# Designing a nanobody against succinyl-CoA synthetase subunit alpha

The target is succinyl-CoA synthetase subunit alpha from the DPANN group, possibly a single domain of it.

Target sequence: MTINDSFKTYEFYANADLSKYAGQWVAIVDNKVVAHGKNVKKILKEAEKEAPKAIPFIAKVPLRDILLW

Starting nanobody, numbered sequentially along the chain: QVQLVESGGGLVQAGGSLRLSCAASGYISSIYYMGWYRQAPGKERELVAGITFDIGKTYYADSVKGRFTISRDNAKNTVYLQMNSLKPEDTAVYYCAARTFDRPFIYYWGQGTQVTVSS

Predicted starting complex, target first:
């Protein structure tokens, strides 16, 4: 199965401190955030520039402190 | 939930051509990537070709470059794989896959379509 990079990428996403990207999209290649921002099209373009041979994983980082006051 | 349906597989002589189609339905608005993967008996499923939706970047395995072309219908969430100059080693079950924003890190898979290339 050629999905081993999907599982490794999930492990990176689940364990890394991505709080500085809260509320943003991240593009992940080789267990690294290679682009981030609020516009998915821009981060796909940035990821292509940074890692042109790899298909990036795209995920949104949740807001850290969603408080109901 | 995304459903993927492949079509276009079959038996073809070496040197021939086939065109595969994959139609996506369900919650398709979050699809950002679709691709074709293949699995031959006794082998692992491998990438053949892929395309990212917003920027249209295409990806190809080295073994198919110059012979296969992935394309997308802009009006639909349908991708095609044009397979030219087919070889016996291209014989496999071909699967369509999708990645979505709302369920990151998983692939949605179709049921596959058999491609057999005779010598």
């Amino acid at each position: 199965m050629t999905i081993n990079d999907s599982f490794k990428t999930y492990e990176f996403y689940a364990n890394a401190d991505l709080s500085k990207y809260a509320g943003q999209w991240v593009a992940i290649v080789d267990n690294k955030v290679v682009a981030h921002g609020k516009n998915v099209k821009k981060i796909l373009k940035e990821a292509e520039k940074e890692a042109p041979k790899a298909i990036p994983f795209i995920a949104k980082v949740p807001l850290r402190d969603i408080l109901l006051w | 939930q995304v459903q993927l349906v492949e079509s276009g597989g079959g038996l073809v002589q070496a040197g021939g051509s086939l065109r595969l189609s994959c139609a996506a339905s369900g919650y398709i608005s979050s699809i950002y990537y679709m691709g074709w993967y293949r699995q031959a008996p006794g082998k692992e499923r491998e990438l053949v070709a892929g395309i990212t939706f917003d920027i249209g970047k295409t990806y190809y395995a080295d073994s198919v470059k110059g012979r296969f072309t992935i394309s997308r219908d802009n009006a639909k969430n349908t991708v095609y794989l044009q397979m030219n100059s087919l070889k016996p080693e291209d014989t496999a079950v071909y699967y369509c896959a999708a990645r979505t924003f709302d369920r990151p890190f998983i692939y949605y898979w179709g049921q596959g379509t058999q491609v057999t290339v005779s010598s």

Every structure and every effect on binding described here comes from computation, not experiment.

## The CDR loops across the target's face

In round 1, binder D54 in CDR2 rests against target K41 and L44, while binder P104 and Y107 in CDR3 touch target A59 and S6, respectively. Does a variant with D54W, P104V and Y107I retain, exceed or fall short of the starting design's predicted binding?

It is predicted to fall far short. The complex cannot be modelled with confidence, so there are no new contacts to inspect. Tryptophan may be too bulky, or losing proline may loosen CDR3, but the three mutations cannot be judged separately.

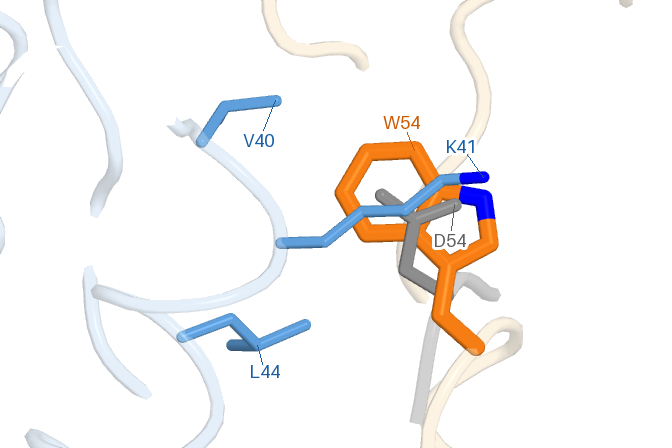
Binder mutation D54W beside target V40, K41 and L44, with the old side chain gray, the new one orange and target residues blue. Only one of the repeated predictions is pictured each time, with dashes for its possible hydrogen bonds; the text counts only contacts that most of the models share.

Round 2 concerns binder Y32 in CDR1, which lies against target I58 and hydrogen-bonds to its backbone. Is the target expected to be bound less tightly after Y32D?

Yes, much less tightly in the prediction, and no dependable pose emerges. Aspartate probably lacks both the reach for that backbone bond and the nonpolar surface to cover I58.

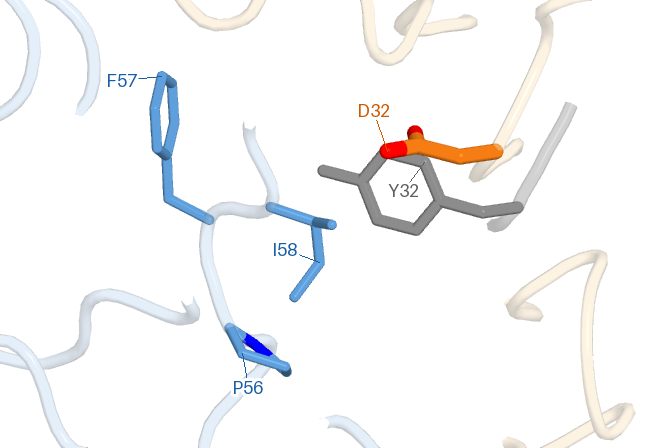
Binder mutation Y32D with target P56, F57 and I58.

Binder Y33 in CDR1 touches target I55, and binder F101 in CDR3 sits against target W25, V40 and I58. If round 3 makes Y33F and F101Y, do we lose predicted affinity?

No, predicted affinity is about the same. F33 still meets target I55, and Y101 keeps W25 and I58 but loses V40. The rings seem to matter more than their hydroxyls. With no clear gain, the starting design remains the running best.

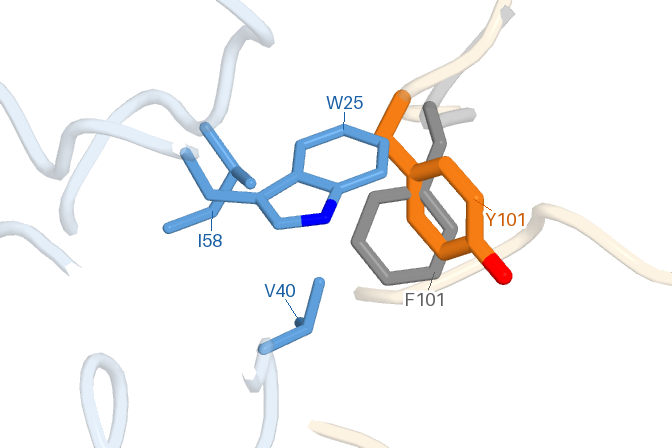
Binder mutation F101Y with target W25, V40 and I58.

Round 4 introduces Y59D and F105L. Binder Y59 in CDR2 covers target K53, A54 and I55. Binder F105 in CDR3 nestles among target T9, Y10, Y13, I28, F57 and A59, and its backbone hydrogen-bonds to S6. Is this variant predicted to bind more weakly than the running best, or more strongly?

Far more weakly, by the prediction, and its placement on the target is uncertain. Both mutations remove an aromatic ring from a largely nonpolar contact, so either or both could be responsible.

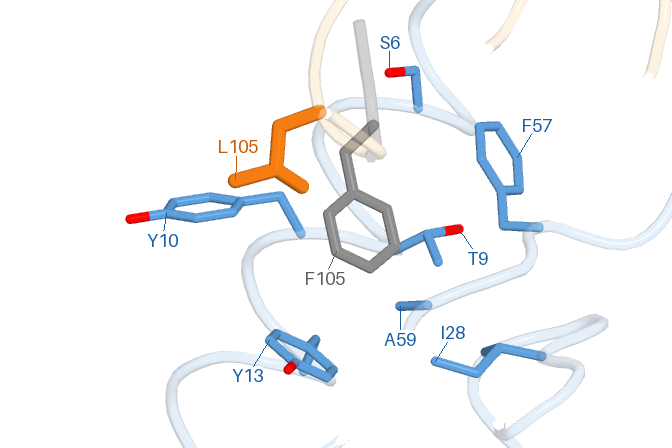
Binder mutation F105L, laid onto the earlier design's pose, with target S6, T9, Y10, Y13, I28, F57 and A59.

Binder R99 in CDR3 leans on target F57 and hydrogen-bonds to the backbone of P56. What effect does R99K, in round 5, have on computed affinity?

Predicted affinity decreases sharply, leaving no trustworthy model of the complex. Lysine keeps the positive charge, so charge alone is not enough. Arginine's broad, flat end may fit beside F57 in a way that lysine's narrow tip cannot.

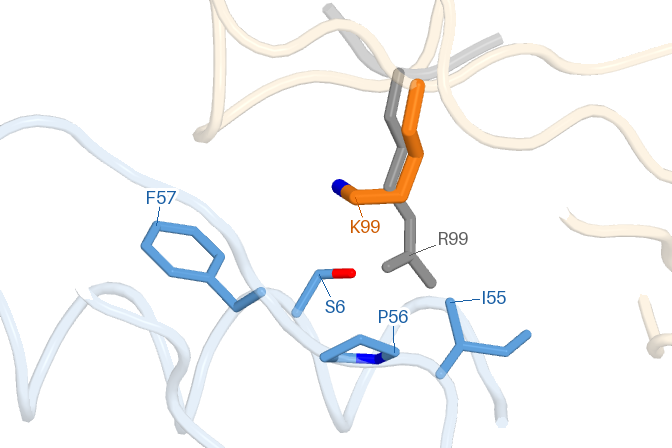
Binder mutation R99K with target S6, I55, P56 and F57.

## CDR2 and its surroundings

Round 6 changes binder F53, a CDR2 residue with no lasting contact with the target. Does the F53D variant lose modelled affinity?

Yes, it is predicted to. D53 makes no consistent contact either, but its neighbors change. Binder T52 gains a hydrogen bond to target E48, while binder D54 and I55 leave target L44 and binder K57 loses its salt bridge to E48. The effect is probably indirect, through the shape of the loop. The starting design is still the running best.

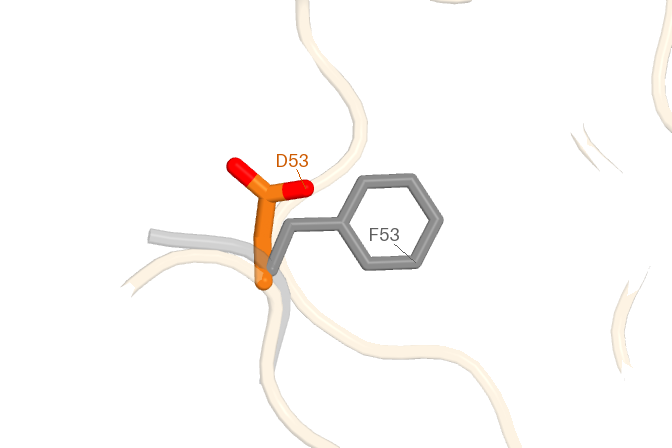
Binder mutation F53D, with no target residue close enough to be drawn.

Round 7 combines D54L, where the binder meets target K41 and L44, with Y107D, where it rests on target S6. Is the variant expected to match, surpass or trail the running best?

It surpasses it in predicted binding and becomes the running best. L54 touches target V40 as well as K41 and L44, and D107 hydrogen-bonds to S6. Leucine plausibly suits the greasy side of this helix, including the hydrocarbon stem of K41, while aspartate suits a serine partner. Either mutation could supply the gain.

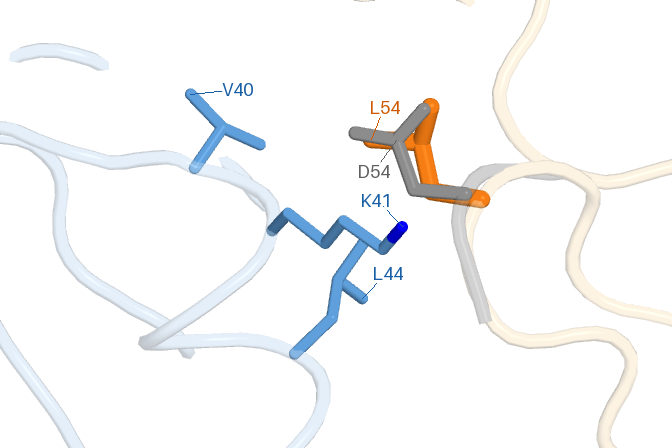
Binder mutation D54L with target V40, K41 and L44.

Binder Y59 covers target K53, A54 and I55, and now also hydrogen-bonds to the A54 backbone. Binder F101 touches target W25, V40 and I58, and binder D107 bonds to S6. Is the target predicted to be held less tightly after round 8's Y59R, F101Y and D107Q?

Yes, far less tightly by the prediction, which settles on no reliable arrangement. F101Y was tolerated alongside Y33F in round 3, so suspicion leans toward the other two. Arginine at 59 would replace a ring with a positive charge near target K53, though its role is not isolated.

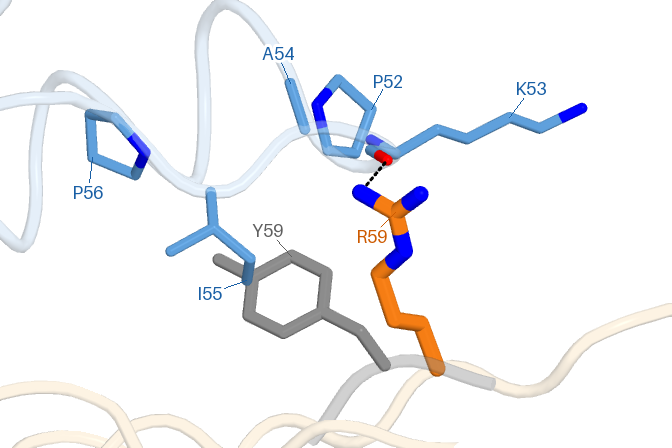
Binder mutation Y59R with target P52, K53, A54, I55 and P56.

Binder I55 in CDR2 lies along target L44, K45 and E48, and binder P104 touches A59. If round 9 makes I55Y and P104Y, do we lose computed affinity?

Yes, predicted affinity falls. Y104 keeps A59 and hydrogen-bonds to the backbone of target K60, and binder Y32 and R99 gain bonds to the target's backbone too. However, Y55 touches only K45, and binder K57 loses its salt bridge to target E48 and binder D107 its bond to S6. Tyrosine may fit the helix less snugly than isoleucine, and the new hydrogen bonds apparently do not compensate.

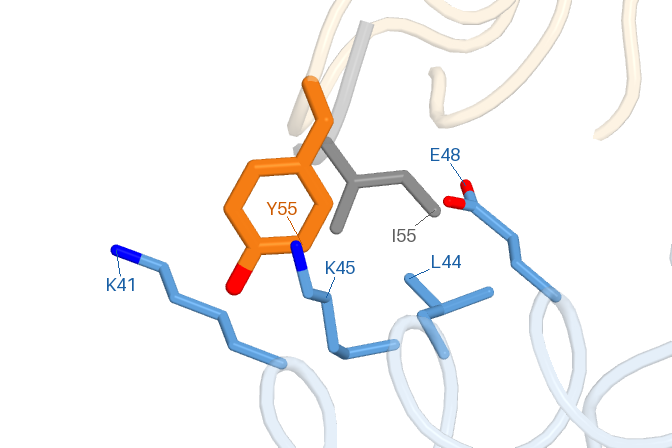
Binder mutation I55Y with target K41, L44, K45 and E48.

Binder T52 in CDR2 has no persistent partner on the target in the running best. Would round 10's T52I variant be expected to bind more weakly or more strongly?

More strongly, according to the prediction, and it takes over as the running best. I52 reaches target L44, although binder L54 loses touch with K41. This lone mutation keeps threonine's branched shape but makes it larger and nonpolar, which probably fills spare room beside L44.

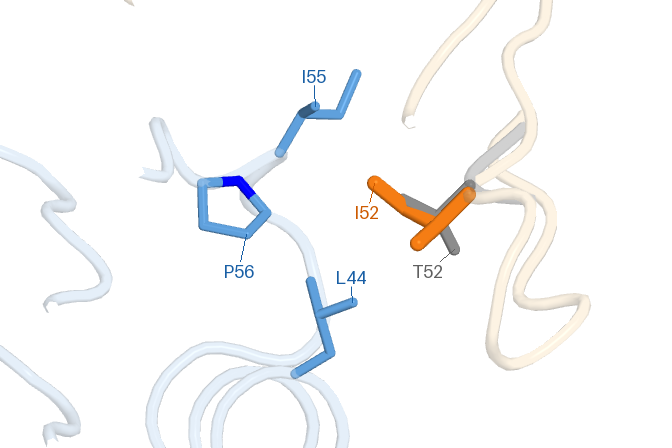
Binder mutation T52I with target L44, I55 and P56.

## The target's strands and flanking helices

Round 11 pairs Y59S with F105P. Binder Y59 lies over target K53, A54 and I55 and bonds to the A54 backbone, while binder F105 contacts target T9, Y10, Y13, F57 and A59. How do these mutations affect predicted affinity?

Computed affinity drops steeply, and the binder shifts on the target. S59 only grazes target I55, and P105 keeps just Y13 and F57. Binder R99 picks up target I55, and binder P104 trades A59 for Y10. As in round 4, smaller side chains seem unable to replace these two rings, but their separate contributions remain unknown.

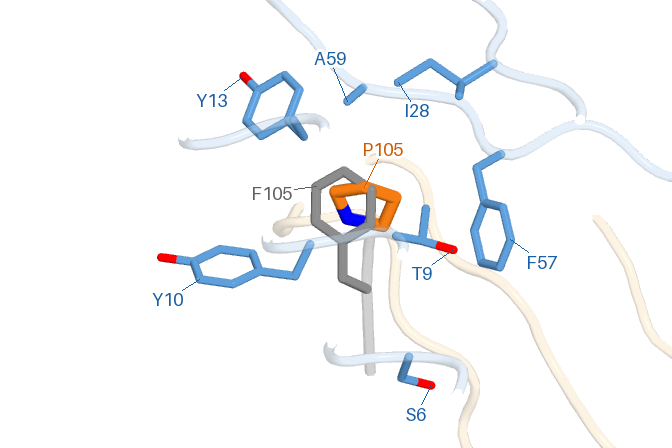
Binder mutation F105P with target S6, T9, Y10, Y13, I28, F57 and A59.

Round 12 makes I55E, where the binder lies against target L44, K45 and E48, and D107T, where it hydrogen-bonds to S6. Is this variant expected to lose affinity?

Yes, the predicted loss is large. T107 preserves the S6 bond. E55 still touches L44 and K45 and bonds to the K45 backbone, but it brings a negative charge close to target E48. That repulsion is the likeliest cause, though D107T may contribute.

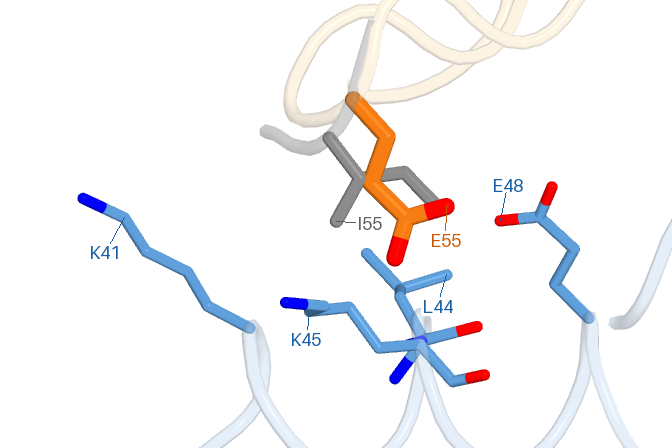
Binder mutation I55E with target K41, L44, K45 and E48.

Round 13 brings together F53D, R99W and I106Y. Binder R99 rests on target F57, whereas binder F53 and I106, the latter in CDR3, have no regular target contact. Is this variant predicted to equal, exceed or fall below the running best?

It exceeds it in predicted binding, and all three mutations carry forward. W99 touches both target I55 and F57, while D53 and Y106 make no stable contact. Binder I52 gains target P56, and binder L54 trades L44 for K41. Tryptophan's wide, flat ring is a plausible source of the gain, but it is not tested alone. F53D was unfavorable in round 6, so its effect may be outweighed here or may depend on its neighbors.

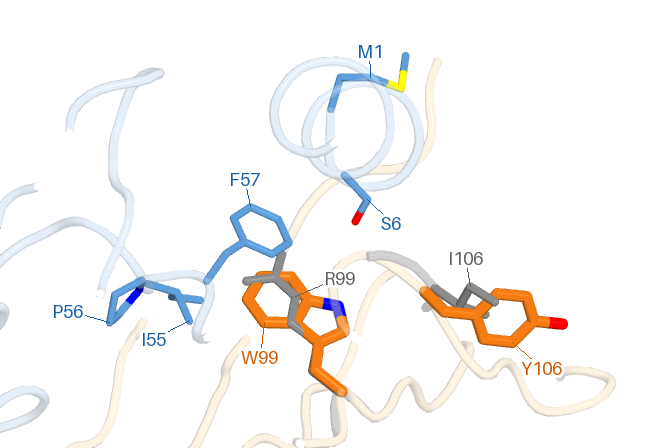
Binder mutations R99W and I106Y with target M1, S6, I55, P56 and F57.

Binder Y32 now hydrogen-bonds to the backbones of target P56 and I58 while lying against I58. Will modelled binding be looser after Y32I in round 14?

Yes, it is expected to be much looser. I32 merely brushes target V40 and I58, and its side chain cannot hydrogen-bond. Binder F101 also loses V40 and I58, and binder F105 loses I28. Together with Y32D, this suggests that neither polarity nor greasiness suffices, and that tyrosine works by placing a hydroxyl at the end of a long, rigid ring.

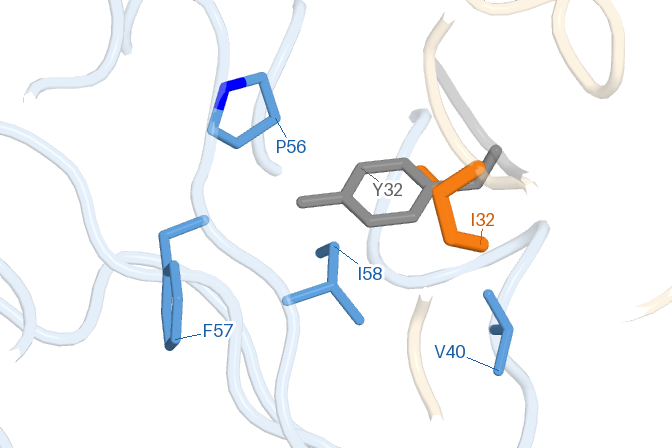
Binder mutation Y32I with target V40, P56, F57 and I58.

Binder L54 touches target K41, and binder I55 touches target L44, K45 and E48. If we make L54V and I55L in round 15, do we give up predicted affinity?

Yes, modelled affinity falls. Both new residues keep the same partners, so the contacts do not explain the loss. A subtle difference in shape may matter.

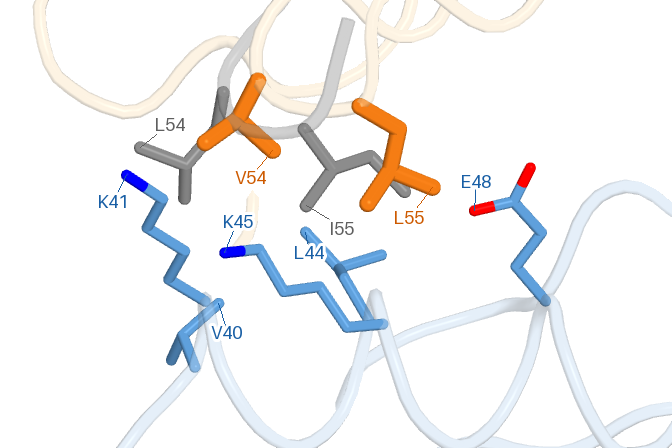
Binder mutations I55L and L54V with target V40, K41, L44, K45 and E48.

Round 16 makes L54E, beside target K41, and W99R, where the binder covers target I55 and F57. Would this variant's predicted binding be weaker or stronger than that of the running best?

Weaker, according to the prediction. E54 touches K41 without forming a salt bridge. R99 keeps F57 and bonds to the backbone of target I55, but no longer packs against that residue. Binder I52, D107 and W109 lose target P56, S6 and I3, respectively. This fits a preference for nonpolar side chains at 54 and 99, without showing which matters more.

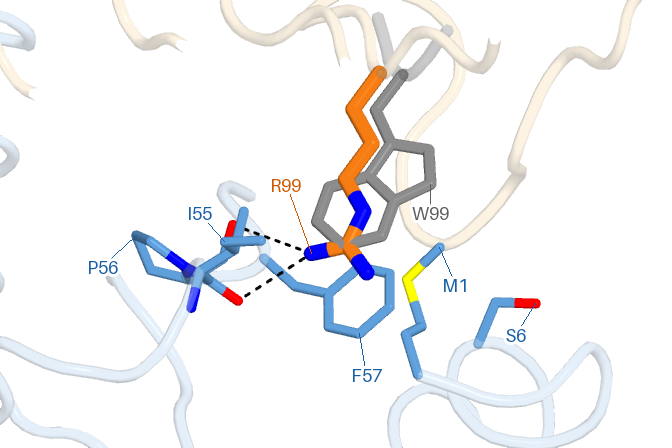
Binder mutation W99R with target M1, S6, I55, P56 and F57.

## What this target wants from a binder

The best design overall comes from round 13 and carries T52I, F53D, D54L, R99W, I106Y and Y107D. Its interface is modelled with confidence, and its predicted binding is far better than that of the start.

Final nanobody: QVQLVESGGGLVQAGGSLRLSCAASGYISSIYYMGWYRQAPGKERELVAGIIDLIGKTYYADSVKGRFTISRDNAKNTVYLQMNSLKPEDTAVYYCAAWTFDRPFYDYWGQGTQVTVSS

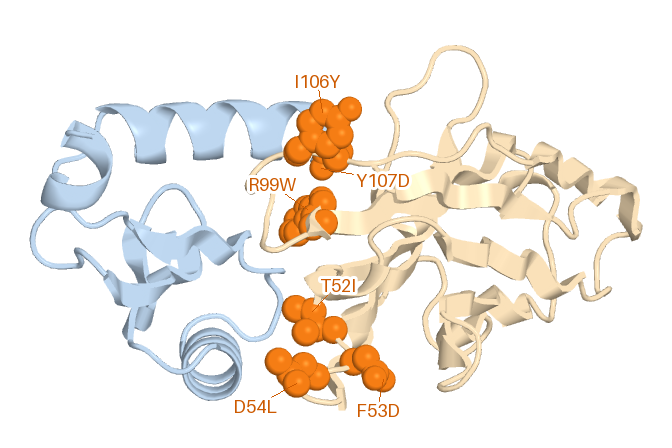
The whole final complex, with the target pale blue, the binder pale orange and side chains that differ from the start as orange spheres.

The predictions favor broad, flat side chains over the target's strands and the adjoining loop. Binder position 32 needs tyrosine, which bonds to the backbones of target P56 and I58. Position 99 seems to do best with tryptophan against target I55 and F57, and positions 33 and 101 appear to accept either phenylalanine or tyrosine. Binder F105, among target T9, Y10, Y13, I28, F57 and A59, and binder Y59, over target K53 to I55, are best kept, although neither was changed alone.

Along the target helix from V40 to E48, the predictions favor medium-sized aliphatic side chains on the binder: isoleucine at 52 and 55 and leucine at 54, with K57 forming a salt bridge to target E48. At binder position 107, a small hydrogen-bonding residue such as aspartate appears to suit target S6.

They disfavor shrinking the aromatic anchors, placing an acid at binder position 55 near target E48, and giving up nonpolar packing for extra hydrogen bonds. Even mild-looking swaps, such as R99K or L54V with I55L, can cost predicted affinity.